Editing a minibinder against NifW

The target is the nitrogenase-stabilizing/protective protein NifW from Gammaproteobacteria.

Target sequence: MNQSTIQQVIANFTSIEQALEHFEIEFDSKFINEYRVPLMKRFNGNLILAKPDDWFSARRALKNAYCKIQRGRLDPHTRSACRGCTTCQRR

Starting binder: SPGEAIALIDRILTAVINRAPERFAESYGKLEELREVVAEGNLEVSEEDMGELRAMLETLQNGTEELLDAIPDVMPDKLEEMIEELQS

Modelled complex:
């Protein structure tokens, strides 16, 4: 039915917070306010490469972007904090 | 097929050099690594990964500066994931 529904949904978001809420990704508002621009850029790059066509694949693109930015801010020895993000593994 | 993946990787390597070698230097190194892994192991690259490689090539060959600016940070990570997947 809605072949481009997820692409249309993403195009209508007015903020990255709206996208995170839509895809049911828990986030820290202070973190988003600080890293909004690099998060949006990484999400866009993931969309360009993966070209998701359903809710789950689009969620993975955003989750991967969020996890990557969050992991880059942690000390190297605590980077495993994103280990529970199974969607970051391409399985 | 492994041969199709290698050919696609070679096209992407060429597109990097022709379009933006400095901006994609890390990606270039990861592409060479991926090529070696596929070739030495004669490994099949998944259809999902082939699609992502085709998107890299399309963006490098035909993308606007805005699109081209959006992928240098994510390409190396995507390529590393492909390498890890093939070696697991």

All structures and binding outcomes here are computed predictions, not measurements.

Binder Asp73 forms a salt bridge with target Lys41 and a backbone hydrogen bond to Arg42, while binder Thr59 grazes target Ile48. Should I prioritize T59L with D73V?

Result: No; predicted binding falls sharply, and no reliable pose emerges. Valine cannot pair with lysine's charge, but either edit could be responsible.

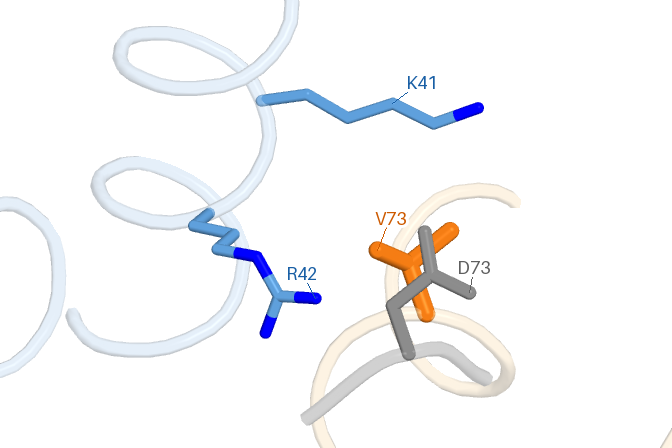
D73V beside target Lys41 and Arg42, with the old side chain gray, the new orange and target residues blue. These views use one predicted model apiece and draw its polar contacts as dashes; some don't hold up in repeat predictions, and the text doesn't count them.

Binder Ala55 rests against target Leu49, and binder Asp69 brushes target Lys41. How should A55E with D69E rank against the parent, the best design so far?

Result: Far below it, with no dependable modelled complex. A charge beside the nonpolar leucine may be costly, though neither edit is isolated.

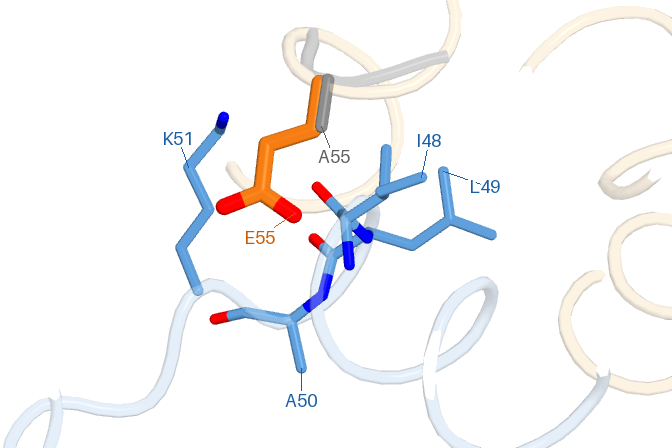
A55E overlaid on the parent's pose, near target Ile48 and Leu49.

A55L, D73G and E81R alter the binder's contacts with target Leu49, Lys41 and Arg42, plus a glutamate with no steady partner. What is the consequence for binding?

Result: Greatly reduced predicted binding, with no clear placement. Leucine might crowd the interface, or glycine might loosen the binder's loop while removing its charge pairing.

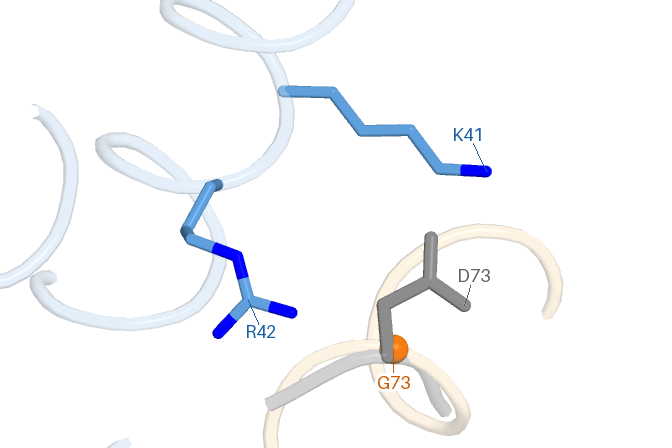
D73G overlaid on the parent's pose, beside target Lys41 and Arg42.

Suppose D49N, D69Q and D73H are introduced. Binder Asp49 has no steady contact, Asp69 skims target Lys41, and binder Asp73 pairs with that lysine. What happens?

Result: Binding is expected to weaken greatly, and the pose becomes uncertain. Removing acidic groups plausibly suits this lysine- and arginine-rich site poorly.

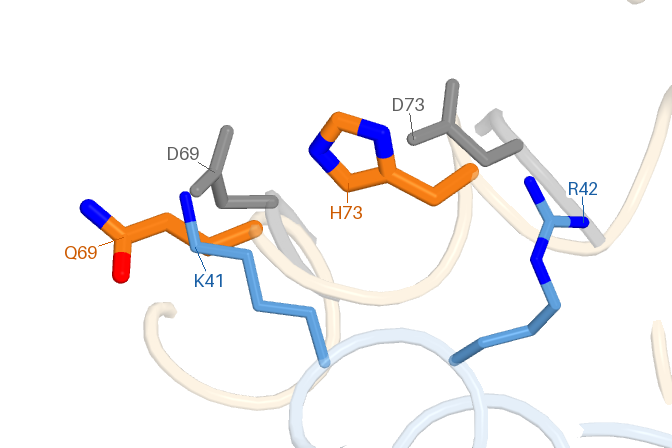
D73H and D69Q beside target Lys41 and Arg42.

Binder Asp77 forms salt bridges with target Arg42 and Lys68; binder Thr59 is marginal and Glu85 has no steady partner. Should I prioritize T59I, D77Q and E85D?

Result: No; predicted binding drops steeply, without a trustworthy pose. Neutral glutamine cannot keep those bridges, which may contribute.

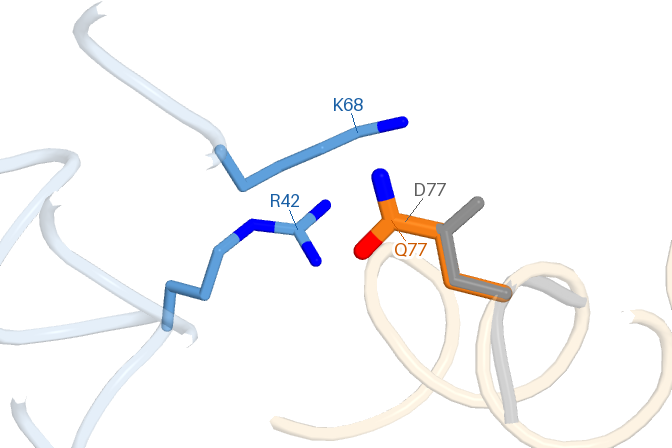
D77Q superimposed on the parent's pose, with target Arg42 and Lys68.

D49Y, A55F and D77W put aromatic rings in place of the binder's unengaged Asp49, its alanine against target Leu49 and its bridging Asp77. Where should this variant rank?

Result: Far below the parent, with no convincing predicted arrangement. Added bulk and lost charge are both plausible causes.

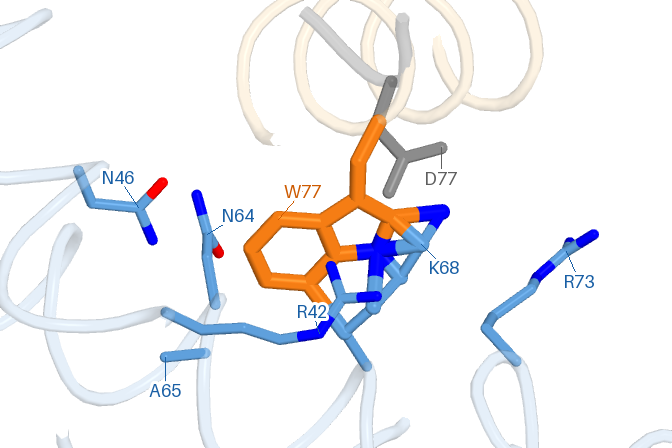
D77W among target residues including Arg42, Asn46 and Lys68.

Binder Glu48 pairs with target Arg60; binder Met56 lies against target Leu49, which binder Met75 only brushes. What do E48R, M56F and M75F do to binding?

Result: They greatly reduce predicted binding, leaving the pose unresolved. Arginine may repel target Arg60, and the rigid rings may fit worse than methionines.

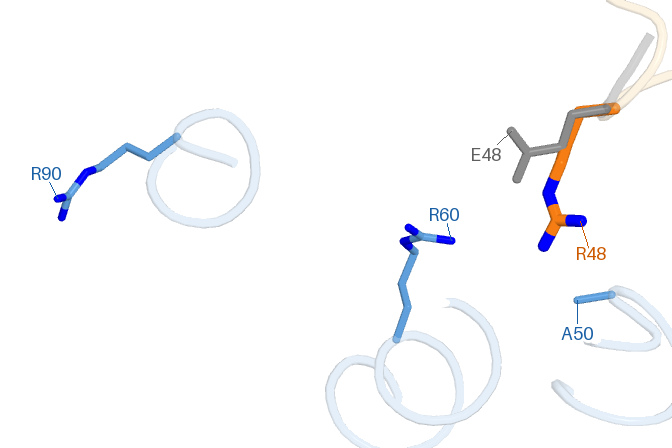
E48R with target Ala50, Arg60 and Arg90.

Binder Ile71 nestles against target Ile48 and Leu49. What would happen with I71V alone?

Result: Binding is predicted to weaken greatly, with no reliable pose. Valine is just one carbon smaller, suggesting that this nonpolar contact needs close filling.

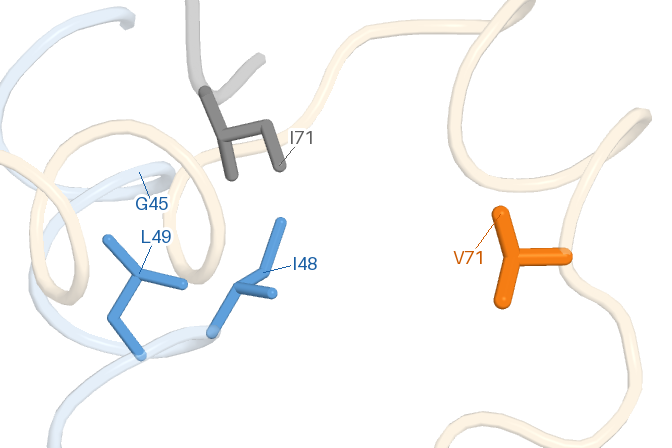
I71V overlaid on the parent's pose, near target Gly45, Ile48 and Leu49.

Binder Lys78 lightly touches target Asn46 and Leu49. Should I prioritize K78I?

Result: Not on this parent; predicted binding falls sharply and no clear pose forms. The lysine's faint contacts do not explain the loss.

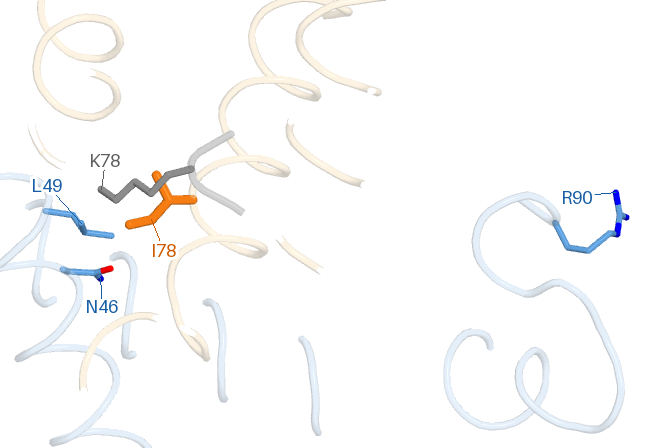
K78I with target Asn46, Leu49 and Arg90.

Binder Ala55 and Ile71 meet target Leu49, while binder Asp73 engages target Lys41 and Arg42. How should A55Q, I71W and D73Q rank together?

Result: Far below the parent, with the modelled placement uncertain. Tryptophan may overfill the space that isoleucine fits, though the other edits could also matter.

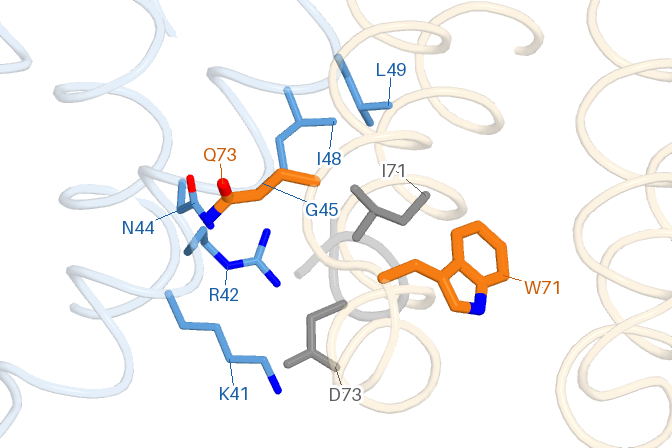
I71W and D73Q on the parent's pose, near target Lys41, Arg42, Ile48 and Leu49.

Binder Glu52 grazes target Leu49 and Ala50, and binder Leu67 leans on target Ile48. What is the consequence of E52Y with L67Q?

Result: Enhanced predicted binding, and both edits carry forward. Binder Tyr52 covers target Leu49 and Ala50, while binder Gln67 and now Thr59 press against target Ile48. The binder's Asp73 salt bridge is lost. A ring probably suits this nonpolar patch better than a carboxylate, but its share of the gain is unknown.

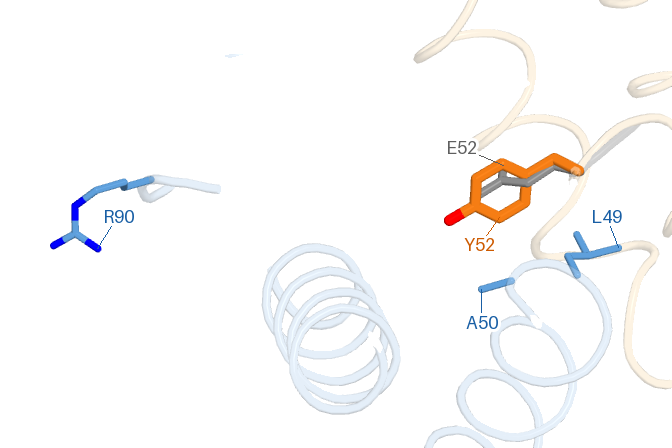
E52Y with target Leu49, Ala50 and Arg90.

In this new parent, binder Met75 scarcely reaches target Leu49. Suppose M75Q is introduced; what happens?

Result: Binding is expected to weaken greatly. The glutamine keeps the faint contact and binder Asp73 regains its bridge, so the contacts offer no explanation. Methionine might support the binder's own fold.

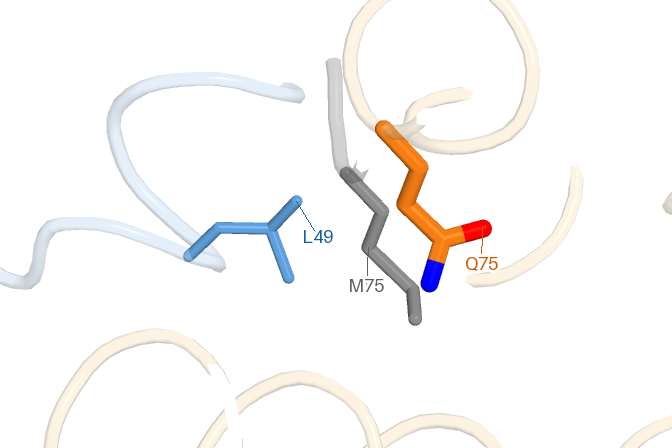
M75Q beside target Leu49.

Binder Val74 sits against target Arg42, Gly45 and Leu49. Should I prioritize V74M?

Result: No; predicted binding falls steeply. Methionine trades target Arg42 for Asn46. Binder Asp73 loses its backbone hydrogen bond and replaces Asp69 in pairing with target Lys41. The longer side chain may disturb a close fit over the target's glycine.

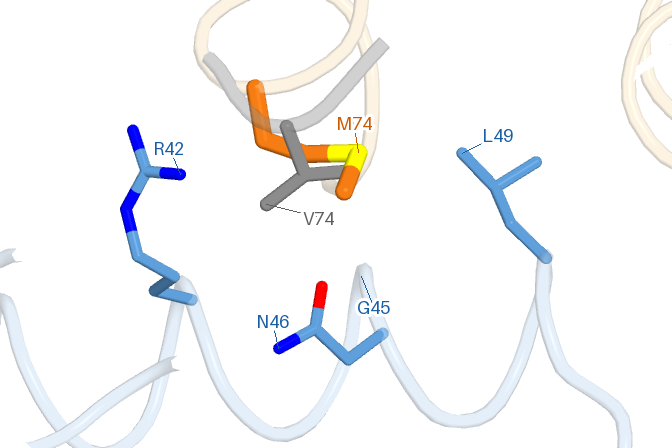
V74M with target Arg42, Gly45, Asn46 and Leu49.

Binder Gln67 rests on target Ile48. Where should Q67E rank?

Result: About level with the parent in predicted binding, so glutamine stays. Glutamate keeps the same contact, suggesting that this position tolerates a charge on a similarly shaped side chain.

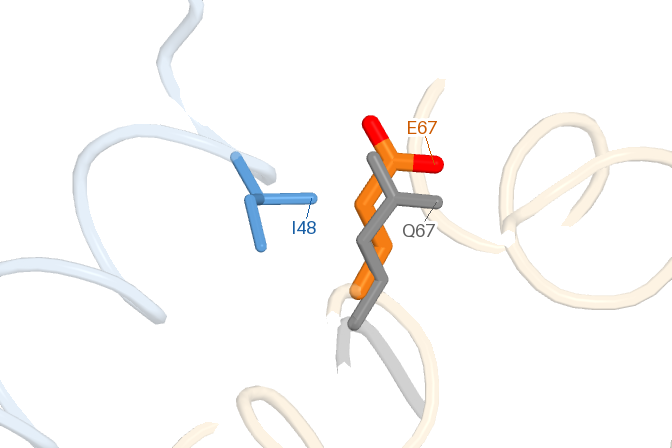
Q67E beside target Ile48.

Binder Ala70 only skims target Lys41, Asn44, Gly45 and Ile48. What does A70F do to binding?

Result: It enhances predicted binding and joins the parent. The ring lies against target Lys41, Asn44 and Ile48, probably filling space that alanine leaves open. Binder Asp73 takes over from Asp69 in bridging to target Lys41, and binder Glu85 pairs with target Arg91.

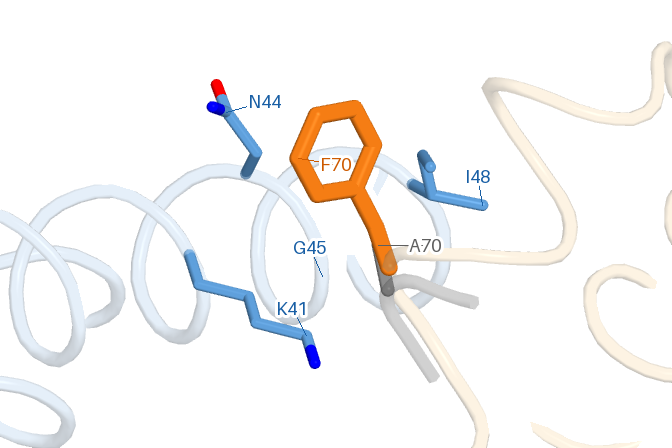
A70F with target Lys41, Asn44, Gly45 and Ile48.

Binder Thr59 contacts target Ile48, while binder Arg23 and Lys78 have no steady target partners in this parent. What would happen with R23M, T59V and K78I?

Result: Binding is predicted to improve, and all three carry forward. Binder Val59 keeps the contact, Met23 stays unengaged, and Ile78 settles against target Leu49 and Arg91. That arginine also gains a salt bridge from binder Asp49 and packing from Tyr52. Binder Glu81 adds a backbone hydrogen bond to target Arg90, while binder Val74 leaves target Leu49. Since K78I alone fares badly on the starting binder, its effect probably depends on the surrounding edits.

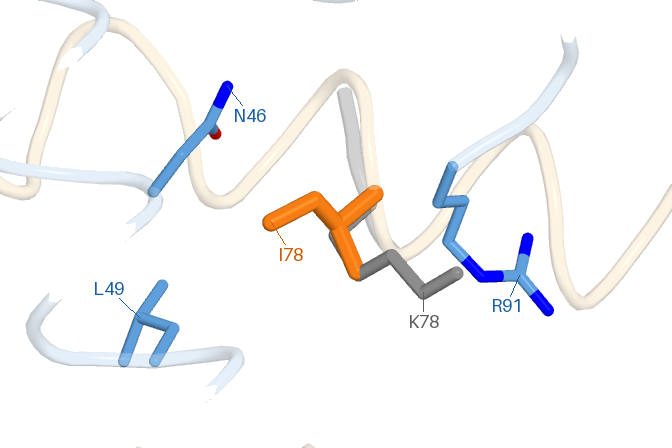
K78I with target Asn46, Leu49 and Arg91.

Binder Tyr52 covers target Leu49, Ala50 and Arg91. Binder Phe70 covers target Lys41, Asn44 and Ile48, and binder Asp69 grazes that lysine. Should I prioritize Y52P, D69N and F70M?

Result: No; predicted binding falls. The proline and asparagine make only glancing contact, and the methionine misses target Asn44. Binder Asp49 and Asp73 lose their salt bridges and Val59 its packing, though Val74 gains target Asn46. Losing both rings probably leaves less surface buried, and proline may distort its helix.

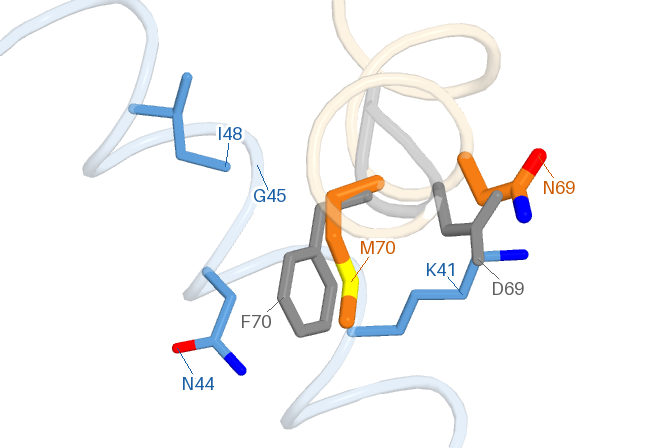
F70M and D69N near target Lys41, Asn44 and Ile48.

Binder Ala55 meets target Leu49, while binder Val59 and Phe70 share target Ile48. How should A55L, V59D and F70L rank together?

Result: Far below the parent, with no dependable predicted pose. A charge against isoleucine, crowding at binder position 55 and the lost ring could each contribute.

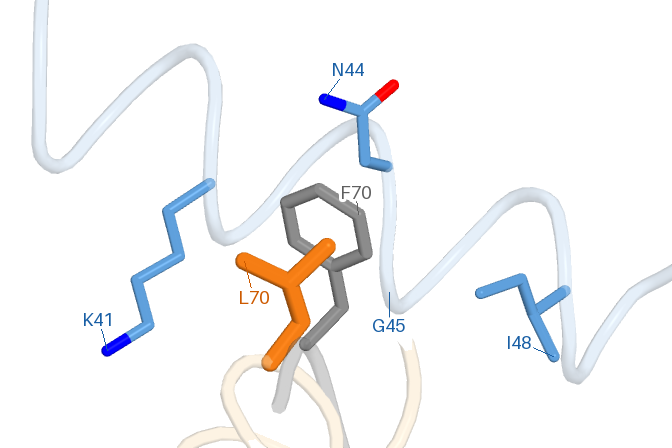
F70L overlaid on the parent's pose, near target Lys41, Asn44 and Ile48.

The best design overall carries R23M, E52Y, T59V, L67Q, A70F and K78I. It has a confidently modelled interface and is predicted to bind far better than the start.

Final sequence: SPGEAIALIDRILTAVINRAPEMFAESYGKLEELREVVAEGNLEVSEEDMGYLRAMLEVLQNGTEEQLDFIPDVMPDILEEMIEELQS

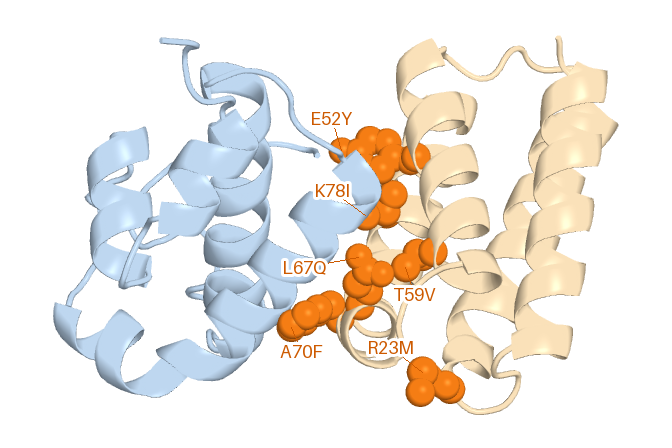
The final complex, with the target pale blue, the binder pale orange and changed side chains as orange spheres.

What does this target want from a binder? The predictions favor close nonpolar packing around target Ile48 and Leu49. On the binder, that means aromatic rings at 52 and 70, small Ala55, and Met56, Val59 and Ile71, with compact Val74 over target Gly45. Binder Ile78 fits in the final context, and position 67 accepts glutamine or glutamate.

Around that patch, they favor acidic binder residues facing basic target ones: Glu48 with Arg60, Asp73 with Lys41, Asp77 with Arg42 and Lys68, and Asp49, Glu81 and Glu85 with Arg91. Single edits argue against shrinking binder Ile71, lengthening Val74 or making Met75 polar. Combined edits suggest, less firmly, avoiding larger residues at 55, a charge at 59 and removal of the bridging acids.